Sequence variants of a minibinder against a pentapeptide repeat protein

The target is a pentapeptide repeat-containing protein from Oceanispirochaeta.

Target sequence: MQNLNDPDMEDWEDEFFENIILTHSDLSGKTFQDCQFKSCRISDSLLRGSSFRNCLFEECELTLLKVDNAGFSNCQFTESMLQGINFSECNTPLFYPDFEKCEIRHCFFSNMDLKKKVFRDSKFQDCEFFRIDFREADFSRTAFSETPFSECDLRKANFTEARGYTIQPEQNKLRGAVFSYPDVTALLAPLGIVIKD

Starting sequence of the 82-residue minibinder: MDWVIDAELPDEEGGEPRYTVRITARRNPADPDRVDLRIRIRNKKTGGDMEIHAPVPAEGAEERARELIEDLAPLARLALPD

Predicted structure:
Amino acid sequence: MQNLNDPDMEDWEDEFFENIILTHSDLSGKTFQDCQFKSCRISDSLLRGSSFRNCLFEECELTLLKVDNAGFSNCQFTESMLQGINFSECNTPLFYPDFEKCEIRHCFFSNMDLKKKVFRDSKFQDCEFFRIDFREADFSRTAFSETPFSECDLRKANFTEARGYTIQPEQNKLRGAVFSYPDVTALLAPLGIVIKD
Amino acid sequence: MDWVIDAELPDEEGGEPRYTVRITARRNPADPDRVDLRIRIRNKKTGGDMEIHAPVPAEGAEERARELIEDLAPLARLALPD
């Protein structure tokens, strides 16, 4: 069983971590490259300056993490839950993950380049997207609640079969974006119109 | 057989055409009672556009498509301004 708390281990490469449970742990400054995390639960922990590159997180639960200056470069989250994380504090040029079949709650994202990234088949609850380049991003089949997009570039973004999004057309770039009826009528919210059926 | 509708929408009732609308219809290969509509709306002045997918019953699909053009007119004006 790998010991992620080992103070003498700073760098991991090509490792497989399964069923790891960490709470109130300090993983600051640690580097993970080409690693896989399966069914891991990490909560209330410090990831300051940590670096994850080309890592896969599958069926993981990540909650209340301090991610100041952390990187998540080309990482993939599948069937995972993320909660209470301020990703805007990451080293944002090194933050470009994909999400599929994930539940993301109370997370904040801002000032990022997430062009062509994947956020499909997922759920975002009580999150916020502020000043993000989402051109050609894939939000297909993703549900949103209480999750505004503000000052985002959504050109050519894919919202087919997505629902519950809060997007004010005057505050976001939408040219070429793809939506599904009837959920696209949510864009009429600035007019106070409610479409029933 | 698949079909296409091309239409235009004015900026206001009775006004000059401002938006082009193209609806492409394709039968759903898994469900013959359904047609998948792909609705593309473009502002003629700015080139701004958007695309809306709408599955509808195959019976009456063309009439429903024309109704959707009218139902979506407020959205076009809000989302694709000059």

All structures and binding outcomes described here are computed, and none is measured.

The first mutant carries R64Y/L72V in the binder's helix, where neither original residue has assignable contacts because the starting design cannot be placed reliably on the target. Following these replacements, the predicted complex is less stable. Its placement is also uncertain, so contacts cannot explain the decline.

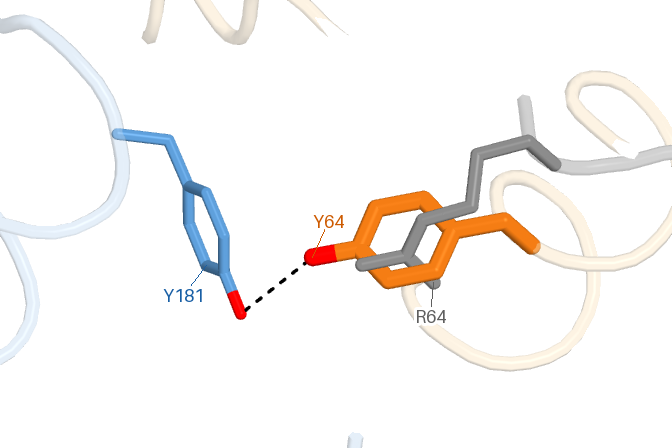
R64Y near target Y181, with the old side chain in gray, the new one in orange and the target residue in blue. Each close-up shows one of several predicted models, with close polar atoms joined by dashes; the text counts only contacts that most of the models share.

P74V/A79L alters two other helix positions of the starting design, again without known contacts. In the model, the binder appears to bind less tightly. No dependable binding mode emerges to suggest why.

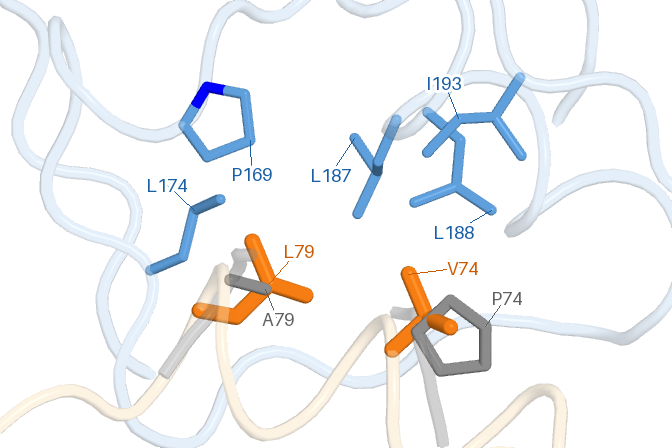
P74V/A79L with target P169, L174, L187, L188 and I193.

M50V/H53M changes two residues of the binder's fourth strand, whose partners are likewise undefined. This mutant is predicted to bind less strongly than the starting design. It too lacks a reliable placement, and the parent sequence is unchanged.

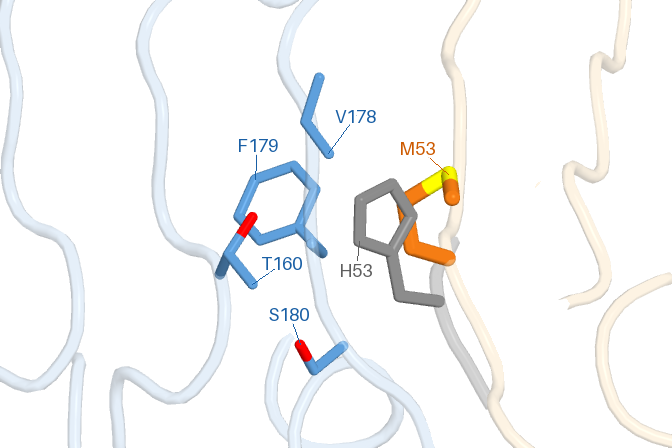
H53M with target T160, V178, F179 and S180.

D71R reverses the charge of a helix residue with no assignable contacts. Per the model, it probably enhances recognition greatly, and the mutant becomes the parent sequence. The complex is now well defined: binder R71 lies against target I195 and D197, forms a salt bridge with D197 and hydrogen bonds to the backbone of K196. Removing a negative charge near D197 and supplying a longer side chain plausibly both help.

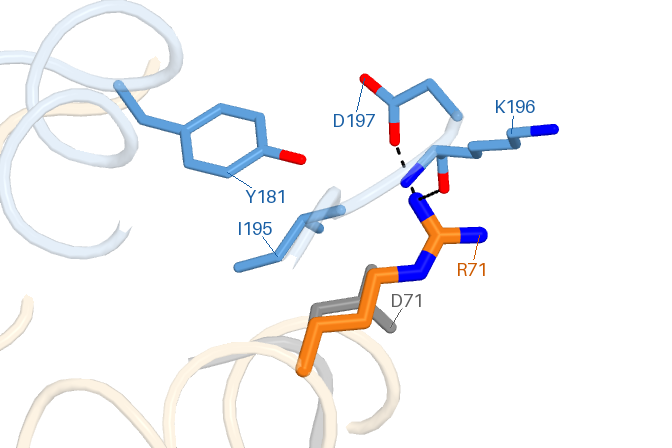
D71R with target Y181, I195, K196 and D197.

A79V enlarges a helix residue that only grazes target P169 and L174. It yields a tighter predicted binder and is carried forward. The valine rests against both residues, suggesting that its extra methyl groups fill hydrophobic space that alanine leaves open.

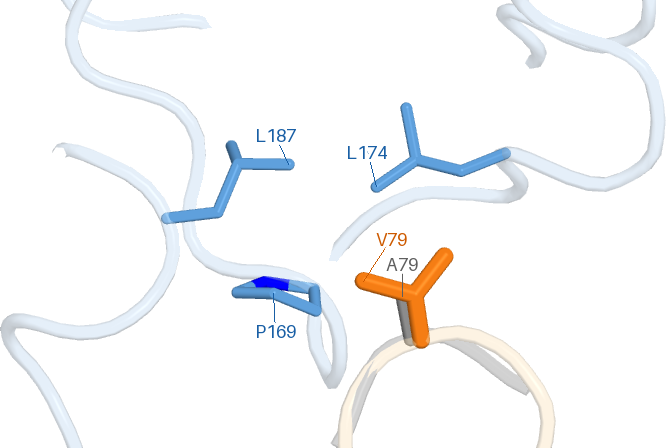
A79V with target P169, L174 and L187.

A54F/L78W replaces a strand alanine lying against target Y181 and a helix leucine contacting target P169, L188 and L191. Predicted engagement fades sharply. The binder no longer has a reliable placement, possibly because one or both aromatic side chains crowd the interface.

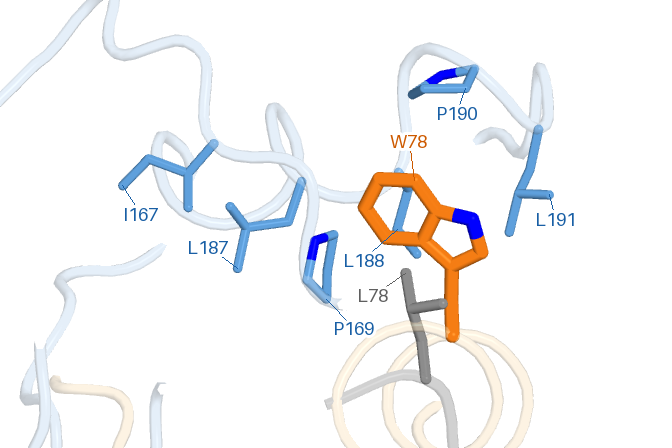
L78W with target P169, L187, L188 and L191.

A54F alone changes the residue beside target Y181 while retaining binder L78. The modelled complex is far less stable, and its geometry is again uncertain. This replacement is therefore damaging by itself, probably for lack of room for a ring, while the effect of L78W remains unresolved.

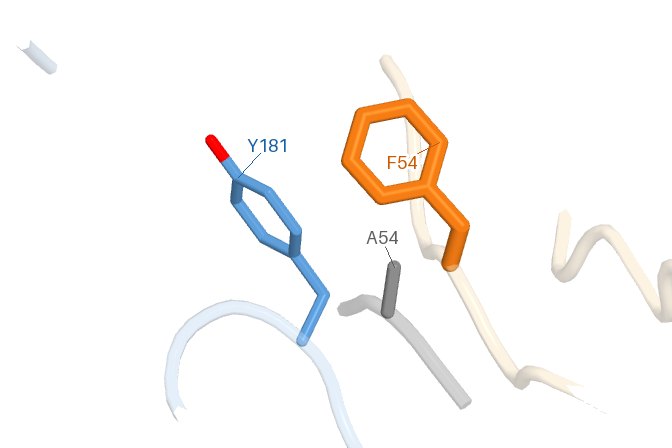
A54F with target Y181.

G48D adds a side chain to a strand position in marginal contact with target R175. The binder is predicted to bind about as tightly, and the parent sequence keeps glycine. The aspartate meets R175 in a salt bridge, but binder V79 loses contact with target P169, so gain and loss may cancel.

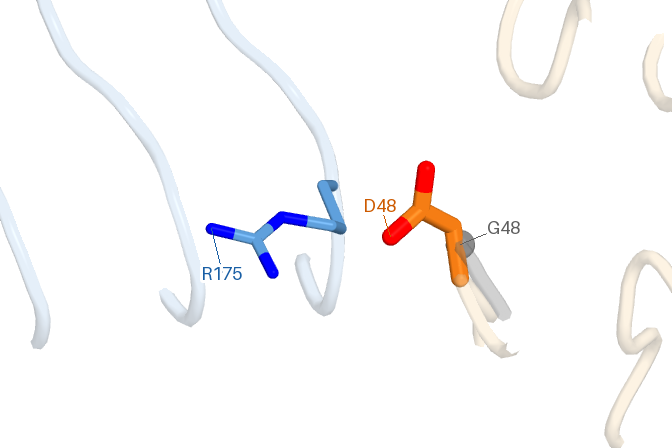
G48D with target R175.

G48L/L75Y changes the same glycine together with a helix leucine seated on target V184, L187 and L188. In the prediction, this mutant seems to bind far less strongly than the parent sequence. No trustworthy arrangement remains. Tyrosine may be too large and polar for that hydrophobic patch, although the two replacements are not separated.

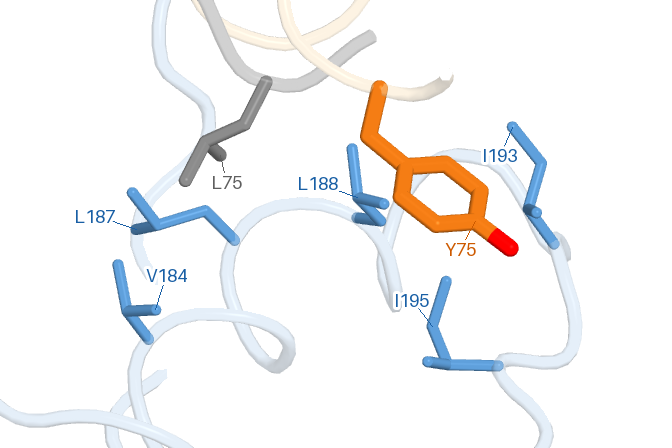
L75Y with target V184, L187, L188, I193 and I195.

L78D puts a charge in place of the helix leucine that touches target P169, L188 and L191. Per the model, it probably impairs recognition severely. The aspartate still reaches both leucines but loses P169, while binder R71 gains packing against target D197. The likely cost is stripping water from a carboxylate on a nonpolar surface.

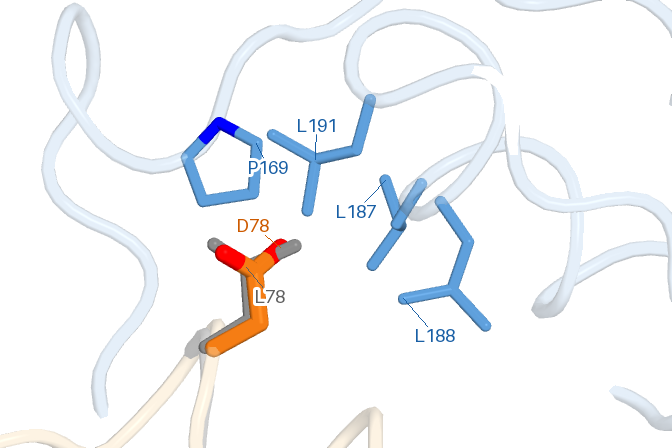
L78D with target P169, L187, L188 and L191.

R71D/L75F replaces the arginine bonded to target K196 and D197 and the leucine on target V184, L187 and L188. The pair yields a much looser predicted binder, with no well-defined position on the target. Restoring the starting aspartate could account for this, so the phenylalanine cannot be judged separately.

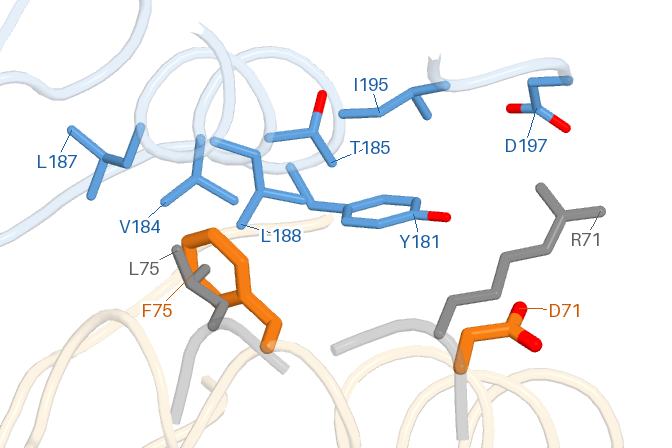
R71D/L75F with target Y181, V184, L187, L188, I195 and D197.

P74M replaces a helix proline that just brushes target L188. Engagement likely fades, according to the model. Methionine makes fuller contact with L188 and also reaches target I193, so the contacts do not explain the loss. Proline may help set the local shape of the helix.

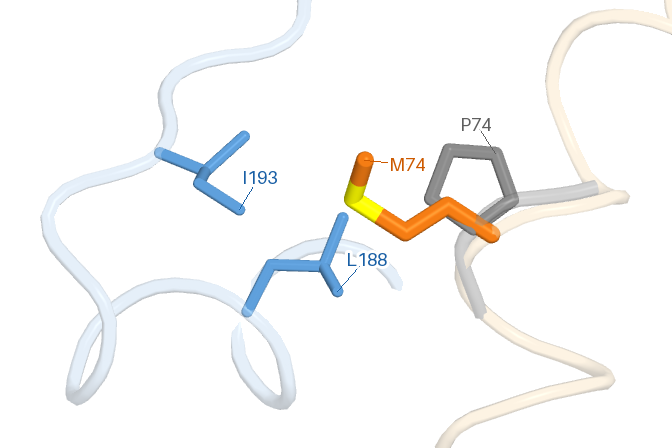
P74M with target L188 and I193.

A54S adds a hydroxyl to the strand residue resting on target Y181. The computed complex is about equally stable, and alanine is retained. Serine touches Y181 only lightly. Taken with A54F, this suggests that small size matters more here than close packing.

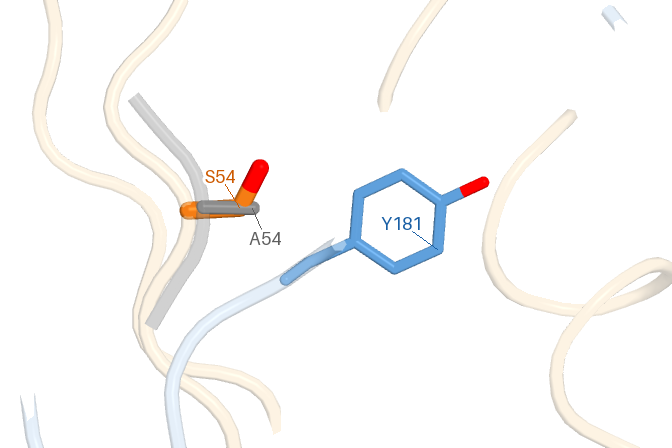
A54S with target Y181.

L72D replaces a helix leucine that also lies against target Y181. The modelled binder appears to bind less tightly. The aspartate hydrogen bonds to Y181, and binder I39 and H53 gain contacts with target Y181 and S180, respectively, but binder L75 loses target L187. The new interactions apparently do not repay the lost hydrophobic packing.

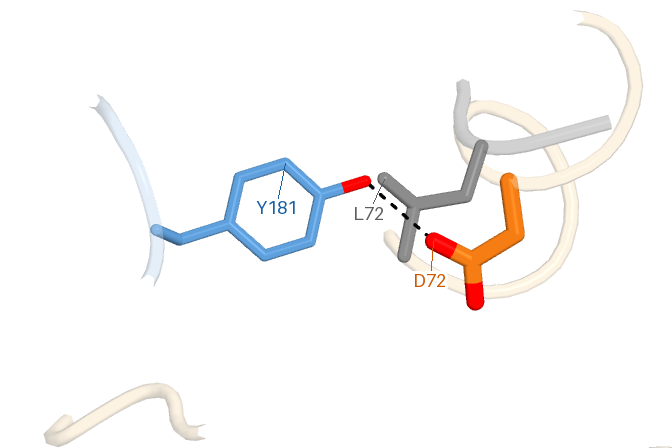
L72D with target Y181.

L68F enlarges another helix leucine in contact with target Y181. This mutant is expected to bind far less strongly than the parent sequence. Phenylalanine keeps the contact, but binder L72 loses its own with Y181, suggesting that the ring disturbs the fit around the tyrosine.

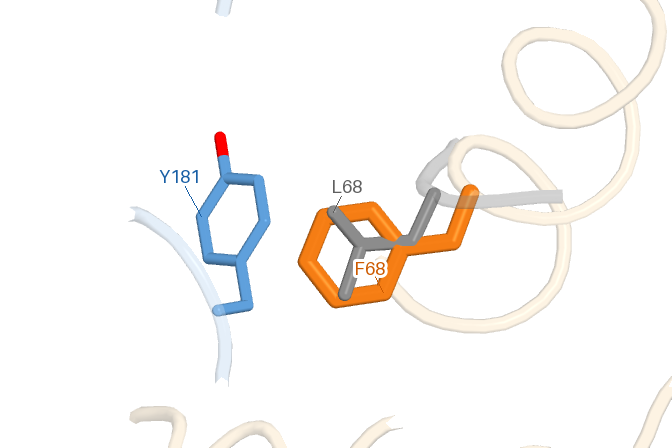
L68F with target Y181.

E51T/R71M changes a strand glutamate, which pairs through its backbone with target A177 and F179 and touches V178, and the arginine bonded to target K196 and D197. Per the model, the pair probably enhances recognition, and both replacements enter the parent sequence. Binder T51 preserves the strand contacts, while M71 exchanges the polar bonds for packing against target Y181 and I195. Elsewhere, binder R64 gains a hydrogen bond to Y181, P74 meets target I193 and L80 meets target R175, while H53 loses target V178. Threonine's preference for strands and methionine's nonpolar reach may each contribute, but neither is tested alone.

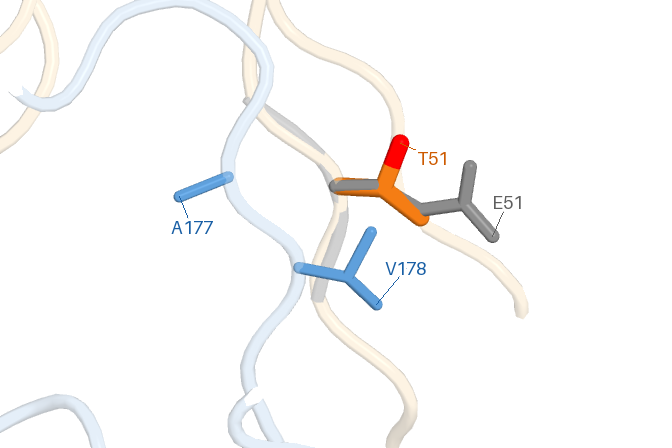
E51T with target A177 and V178.

H53Y alters a strand residue whose backbone hydrogen bonds to target F179 and Y181. It yields a binder predicted to be roughly equivalent to the parent sequence and is not adopted. Tyrosine keeps those bonds and adds contact with target V178, which suggests that the backbone does most of the work here.

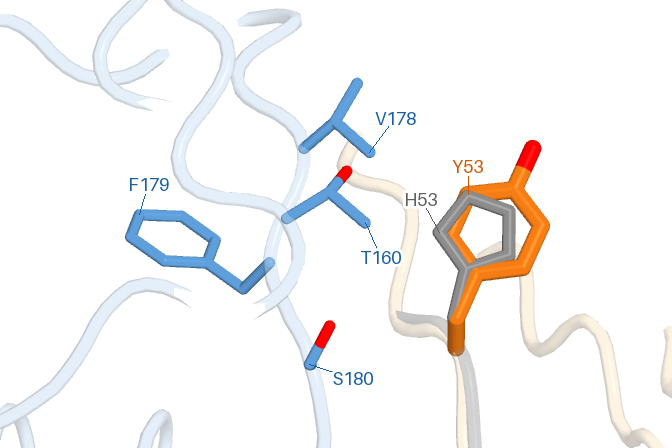
H53Y with target T160, V178, F179 and S180.

M50L/D82W replaces a strand methionine lying on target F179 and the terminal loop residue, which skims target R175. Modelled engagement likely weakens. Leucine still contacts F179, whereas tryptophan finds no lasting partner. Binder M71 gains contact with target D197, but R64 loses its hydrogen bond to target Y181 and L80 separates from R175. These losses may explain the decline, which cannot be assigned to either replacement.

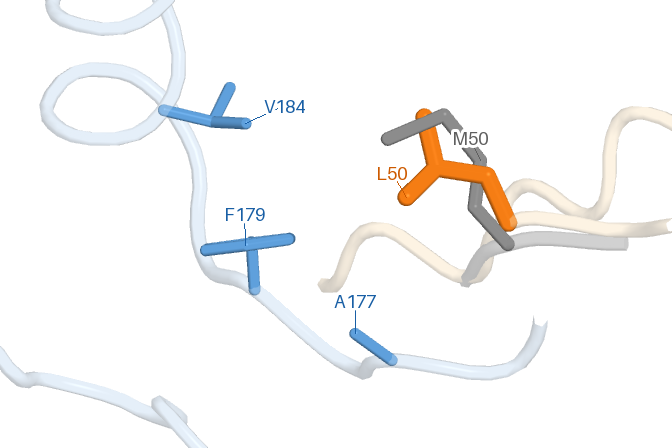
M50L with target A177, F179 and V184.

The best design overall carries E51T/D71M/A79V relative to the start and is predicted to bind far better, through a well-defined interface.

Final sequence: MDWVIDAELPDEEGGEPRYTVRITARRNPADPDRVDLRIRIRNKKTGGDMTIHAPVPAEGAEERARELIEMLAPLARLVLPD

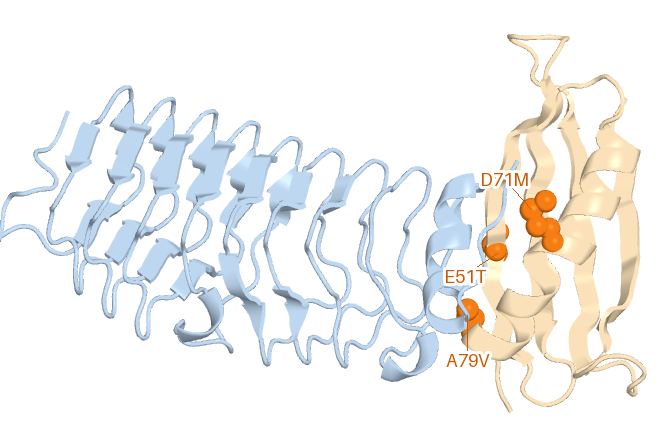
The whole final complex, with the target in pale blue, the binder in pale orange and the side chains that differ from the start as orange spheres.

The predictions favor a binder that pairs a strand with the target's strand and lays a largely hydrophobic helix face beside it. Binder D49, T51 and H53 form backbone hydrogen bonds with target G176, A177, F179 and Y181, supported by nonpolar packing from binder M50 and I52. Target Y181 is surrounded by binder I52, A54, R64, L68, M71 and L72. Here the favored choices are a small residue at 54, leucines at 68 and 72, and a long side chain at 71, either arginine or, in combination with T51, methionine. Target D197 is met by an arginine, R64 in the final design.

Farther along the helix, the predictions favor proline at 74, leucines at 75 and 78 against the patch formed by target P169, V184, L187, L188 and L191, and valine over alanine at 79 beside target L174. They disfavor aspartate at 71, 72 or 78 and phenylalanine at 54 or 68. Aromatic residues at 75 and 78 are also suspect, although they appear only alongside other replacements. An added salt bridge or side-chain contact on the strand, as at 48 and 53, brings no clear predicted gain.